The target, a YqcC-like domain-containing protein from Shewanella: MSLYTEKQLRLIEAELKRLQLWQDQPPSAEAMADPTPFACESMTFEQWLQFIFLPKMGEIIAVNGALPSQIALTPMAEHVWQGRAEMRVLITIINQLDEHLSGSN

The starting design, a 74-residue minibinder: SMTPAAQRLAKKIRRFHNAFITLLNIQIMYFIDKAKAGDPLEVSARRIERVEKVKKKVKKAYPKLQLLVKKNGQ

Computed backbone of the complex, before any changes:
């Protein structure tokens, strides 16, 4: 059950690194406290993925916790990376994760 | 009945609403984790409250925006 989710999270990390979007320095504490969706006044969507989303999902999996059952990241990914063909693979990986976690099938 | 253009706009609004709620919920979980990791409880609670207020505004705006799309799309 969580094996596919773990795979998709690793693919997101790998794709961020391949695209040179993975950064060593975290956003400032002020940015991390921004209450807007994905802290959009203070960080990029790729920073939010790296520093908030991926760590949180990894923590849930590590404690064998309940994964979110309704995830909708794809509309934001499509919006913020609109017109950037190099992001197509990353958007696909995110969409596959959305469908997996949101599908109760 | 709505025009096809209005239907497409209503669908886009719903998709972004769901995305915003997802992002805000993950941010709340993040601040809860920071409290568990030793952040001052007062600071974490205040930050969670701010995100909850944004989430309430998003939830309140959604049905109003869908109604406007429906009225303007006939």
């Amino acid at each position: 059950m969580s094996l596919y989710t773990e795979k998709q999270l690793r693919l997101i990390e790998a794709e961020l690194k391949r695209l040179q979007l993975w950064q060593d320095q975290p956003p400032s504490a002020e940015a991390m406290a921004d209450p807007t969706p994905f802290a959009c006044e203070s960080m990029t969507f790729e920073q939010w993925l790296q520093f908030i989303f991926l760590p949180k999902m990894g923590e849930i999996i590590a404690v064998n916790g309940a994964l979110p059952s309704q995830i909708a990241l794809t509309p934001m990914a499509e919006h913020v990376w609109q017109g950037r063909a190099e992001m197509r693979v990353l958007i696909t990986i995110i969409n596959q994760l959305d469908e997996h976690l949101s599908g109760s099938n | 009945s709505m025009t096809p253009a209005a239907q497409r706009l209503a669908k886009k609004i719903r998709r972004f609403h769901n995305a915003f709620i997802t992002l805000l919920n993950i941010q709340i979980m993040y601040f809860i984790d920071k409290a568990k990791a030793g952040d001052p409880l007062e600071v974490s609670a205040r930050r969670i409250e701010r995100v909850e207020k944004v989430k309430k505004k998003v939830k309140k705006a959604y049905p109003k925006l869908q109604l406007l799309v429906k009225k303007n799309g006939q």

The binder's first helix lay across a largely nonpolar site that included the target's W48, F53, I71, P75 and M76, with K56 and E78 offering salt bridges at either end. Alongside ran a target loop, D34 through A39, which met both binder helices. Every structure and every verdict on binding here came from computation, and none was measured in an experiment.

Step 1 combined Q27→R and D33→N. The binder's Q27 had hydrogen-bonded to the target backbone at D34, T36 and F38, while its D33 formed a salt bridge with the target's K56, near the like-charged E59. The pair was predicted to weaken binding greatly. No reliable bound structure emerged, but arginine probably could not replace an amide that both donates and accepts hydrogen bonds. Removing the salt bridge may also have contributed.

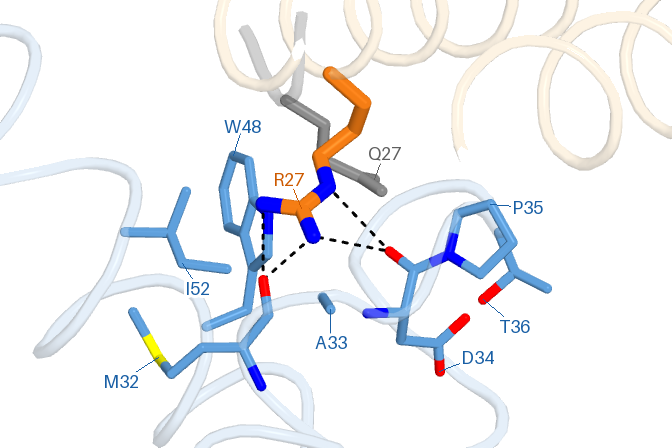
Q27→R near the target's D34, T36 and W48, with the old side chain in gray, the new one in orange and target residues in blue. Only one of the repeated predictions is pictured each time, with dashes for its possible hydrogen bonds; the description keeps to bonds found in a majority of the models.

Step 2 paired F20→N with D33→N, again on the starting design. F20 had rested against the target's P37 and M76, and D33 against its K56. Predicted binding weakened. The binder's placement was uncertain, so the cost could have come from the lost ring, the lost charge or both.

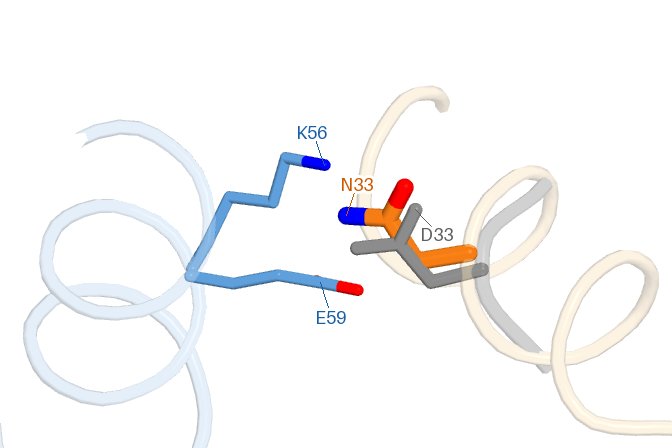
D33→N beside the target's K56 and E59, with the variant overlaid on the earlier design's pose.

In step 3, A19→M and R50→M replaced residues that had touched the target's P75 and P35, respectively. Together they were predicted to weaken binding, and they left no dependable contacts to inspect. Methionine may have crowded the space that alanine occupied, although the two substitutions could not be judged separately.

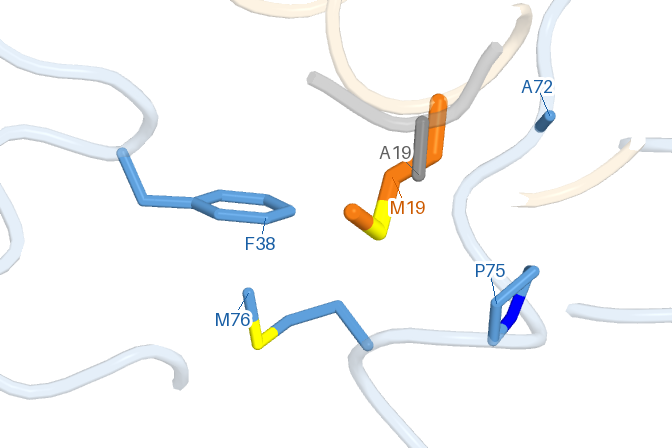
A19→M among the target's F38, A72, P75 and M76.

Step 4 made the single substitution M29→W, where methionine had leaned on the target's K56. Modelled binding came out weaker. The complex was too uncertain to show why, though a rigid indole may have fitted beside the lysine less easily than a flexible chain.

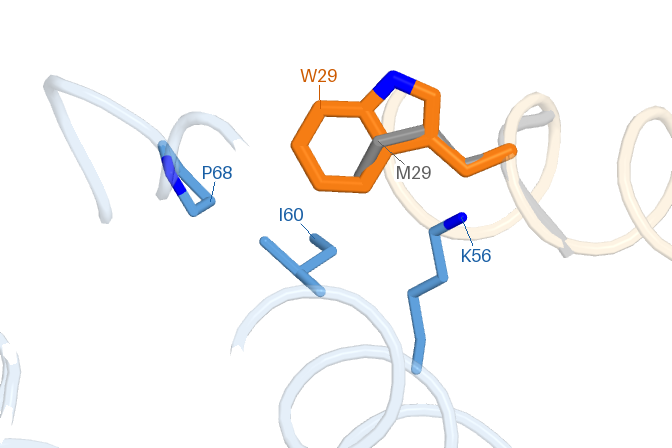
M29→W with the target's K56, I60 and P68.

Step 5 tried I26→F at a position touching the target's W48 and F53. This was predicted to strengthen binding greatly, and it became the working design. The phenylalanine kept both contacts and also reached the target's K56, M57, P68 and I71, suggesting that it filled a hydrophobic pocket that isoleucine had only partly occupied. Nearby, the binder's Q27 gained a hydrogen bond to the target's M32 backbone and a contact with P37. Binder residues F20, L23 and L24 lost touch with P37, and F20 met the target's F38 instead.

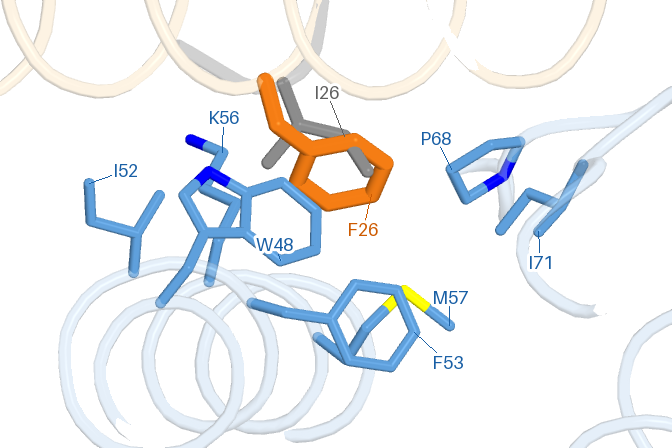
I26→F among the target's W48, F53, K56, M57, P68 and I71.

Step 6 brought together F20→N and L67→A. F20 now lay against the target's F38, whereas L67, on the second helix, had no consistent target contact. Predicted binding strengthened, and both substitutions were carried forward. N20 touched the target's P37, the binder's L23 and L24 returned to that proline, and its R50 hydrogen-bonded to the target's A33 backbone, although Q27 and V54 each lost a loop contact. A67 made no lasting contact either. A smaller residue at 20 may have let the loop settle against the helix, but F20→N was never tested alone and had been part of the weaker pair in step 2.

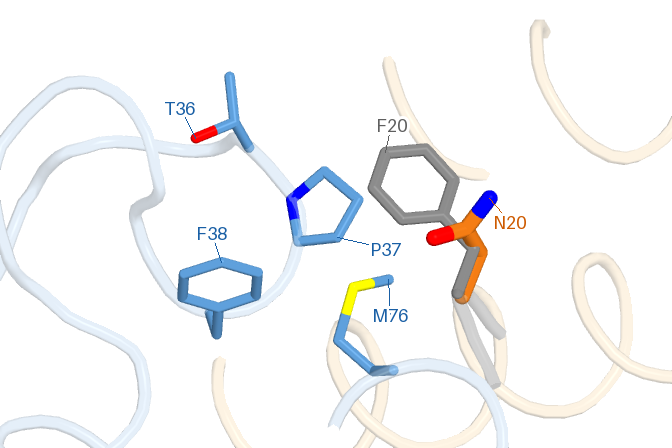
F20→N next to the target's T36, P37, F38 and M76.

Step 7 put isoleucine back with F26→I, replacing the ring that contacted the target's W48, F53, K56, M57, P68 and I71. Binding was predicted to weaken sharply, and the binder could no longer be placed with confidence. This supported the idea that the pocket needed the larger side chain.

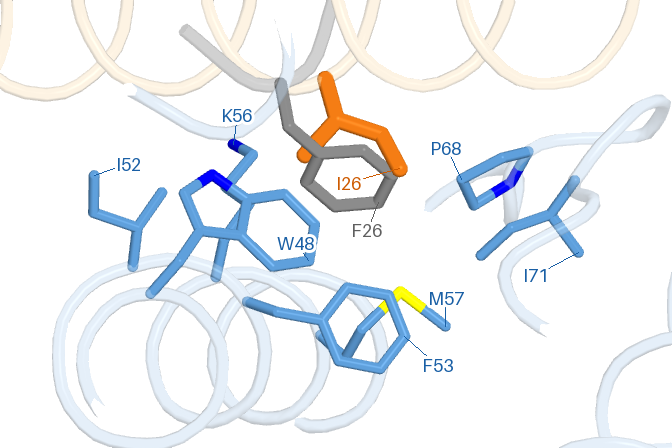
F26→I with the target's W48, F53, M57 and I71.

Step 8 combined L23→V and Y30→W. L23 had touched the target's P37, F38, W48 and M76, and Y30 its M32 and I52. The result was much weaker predicted binding. V23 no longer reached M76, and W30 kept only M32. The binder also lost the salt bridge from R15 to the target's E78 and the hydrogen bond from R50, while its A19 shifted from the target's P75 to A72. Either a bulky tryptophan or a β-branched valine, which suits helices poorly, could have disturbed the helix's seating.

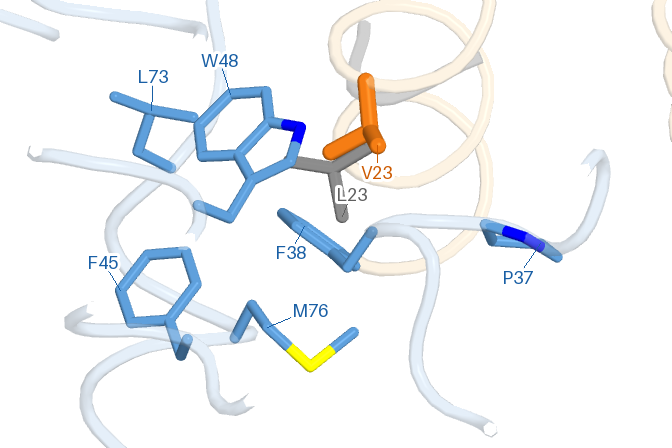
L23→V near the target's P37, F38, W48 and M76.

In step 9, F26→Q replaced the ring beside the target's W48 and F53, and R50→E replaced an arginine that touched the target's P35 and bonded to its A33 backbone. These were predicted to weaken binding greatly, with no trustworthy arrangement of the complex. Both were plausible causes: glutamine would bring a polar group into a greasy pocket, and glutamate cannot donate a hydrogen bond to a backbone carbonyl.

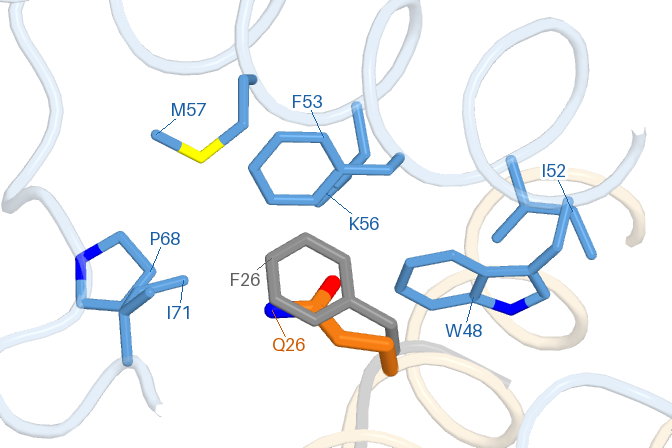
F26→Q overlaid on the earlier design's pose, among the target's W48, F53, M57 and P68.

Step 10 changed the second helix with R47→K and R50→M. R47 had lain against the target's A33, and R50 had engaged both A33 and P35. Computed binding weakened markedly. The new contacts could not be established, but the arginines may have helped hold this edge of the site through their long reach and hydrogen-bonding tips. Their separate shares remained unknown.

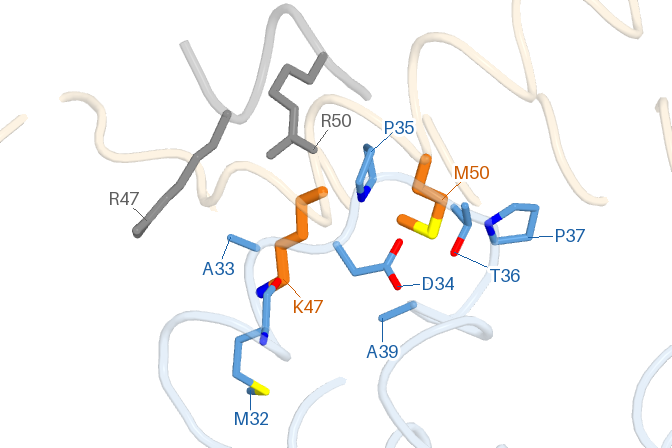
R47→K and R50→M overlaid on the earlier design's pose, near the target's A33, D34 and P35.

Step 11 made L23→A, shortening the leucine that met the target's P37, F38, W48 and M76. The substitution was predicted to strengthen binding greatly and joined the working design. Alanine kept all those partners except M76, which the binder's F16 also lost. Meanwhile, the binder's A19 gained the target's F38 and A72, and Q27 exchanged its backbone hydrogen bond at M32 for one at T36. A small, helix-favoring residue probably let the helix sit closer. Valine in step 8 had also been smaller than leucine, but it was branched and came with a second substitution.

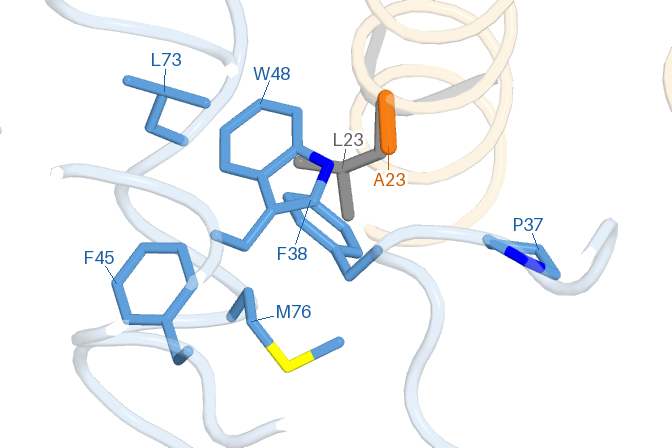
L23→A beside the target's P37, F38, W48 and M76.

Step 12 tested L24→Y, where leucine had rested on the target's P37. Binding was expected to weaken. Tyrosine still touched P37, but the binder's A23 lost the target's W48, and Q27 lost both its packing and its hydrogen bond with F38. The larger ring seemed to have nudged its neighbors away from their partners.

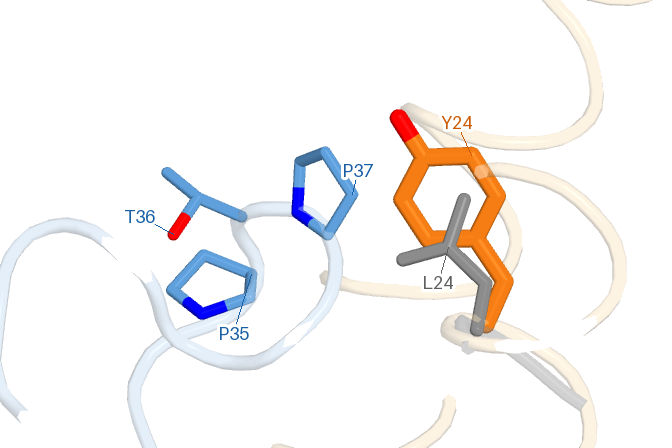
L24→Y alongside the target's P35, T36 and P37.

Step 13 introduced R14→P at a first-helix position that only grazed the target's N105. Predicted binding became far weaker, and no convincing bound structure formed. Proline lacks the backbone NH needed for helical hydrogen bonding, so damage to the main binding helix was a likelier cause than loss of that marginal contact.

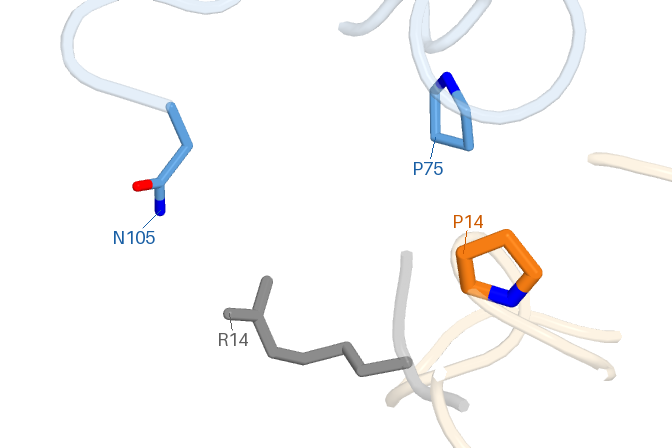
R14→P overlaid on the earlier design's pose, with the target's P75 and N105.

In step 14, F16→V replaced a ring lying against the target's P75 and H79. Predicted binding was essentially unchanged, and the working design kept F16. Valine made no persistent target contact, which suggested that the ring's contacts had contributed little.

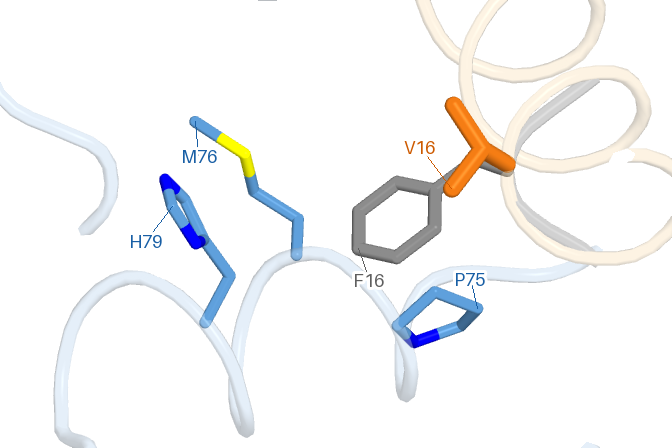
F16→V near the target's P75, M76 and H79.

Step 15 returned to the leucine on the target's P37 with L24→V. Modelled binding stayed about level, so L24 remained. Valine preserved the proline contact, and the binder's V54 also reached P37. A modest aliphatic side chain apparently sufficed here.

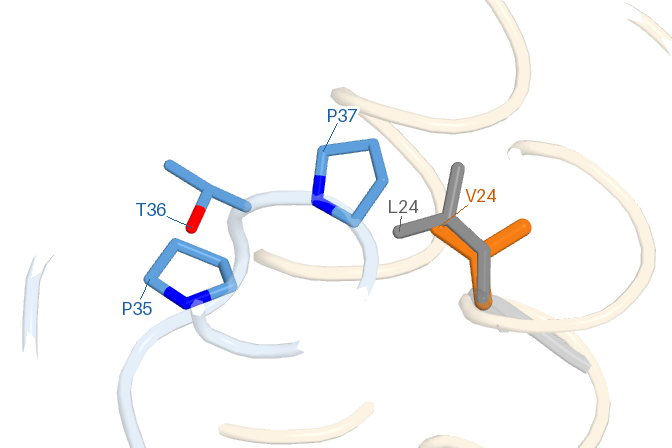
L24→V beside the target's P35, T36 and P37.

Step 16 tried F26→R, replacing the ring held among the target's W48, F53, K56, M57, P68 and I71. It was predicted to weaken binding severely. No reliable placement was found, but burying a positive charge among nonpolar residues and next to a lysine would probably have been costly.

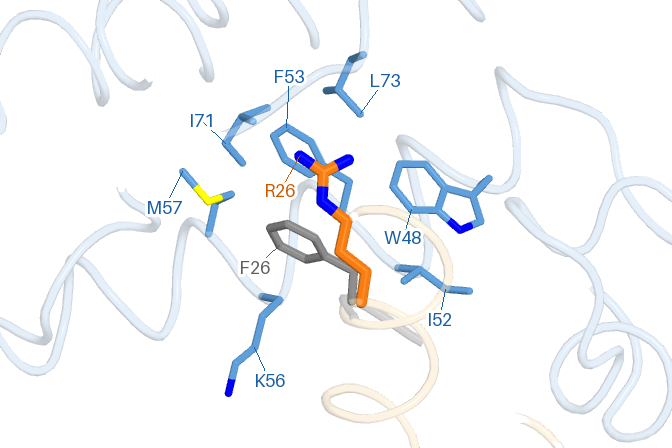
F26→R overlaid on the earlier design's pose, among the target's W48, F53, K56 and M57.

The best design overall came from step 11. It carried F20→N, L23→A, I26→F and L67→A, and was predicted to bind much more strongly than the start.

Its sequence: SMTPAAQRLAKKIRRFHNANITALNFQIMYFIDKAKAGDPLEVSARRIERVEKVKKKVKKAYPKLQALVKKNGQ

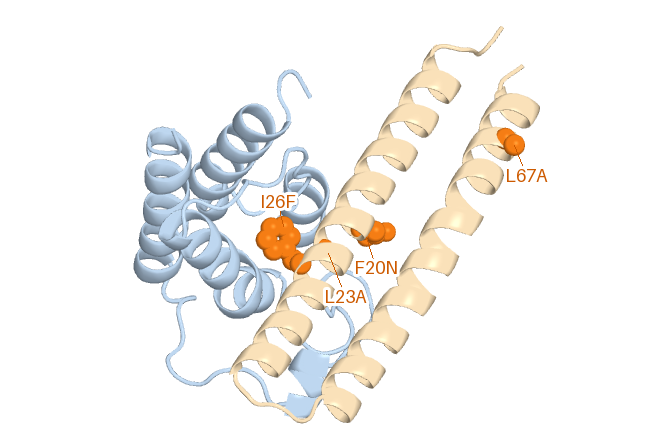
The whole final complex, with the target in pale blue, the binder in pale orange and side chains that differ from the start as orange spheres.

Against this target, the predictions favored an unbroken first helix with phenylalanine at binder position 26, filling the pocket by the target's W48 and F53, and alanine at 23, close against its P37 and F38. Single substitutions supported both choices. Binder position 24 suited leucine or valine better than tyrosine, position 29 suited methionine better than tryptophan, and position 16 tolerated losing its ring.

Evidence elsewhere came only from paired substitutions. It favored keeping the binder's Q27 for hydrogen bonds to the target loop's backbone, a small A19, Y30 against the target's M32 and I52, D33 opposite its K56, and the arginines at 47 and 50 beside its A33 and P35. The binder's N20 and A67 were favored as a pair. The clearest things to avoid, by these predictions, were a smaller or charged residue at 26, extra bulk at 23 or 24, and proline within the binding helix, even at a position that hardly touched the target.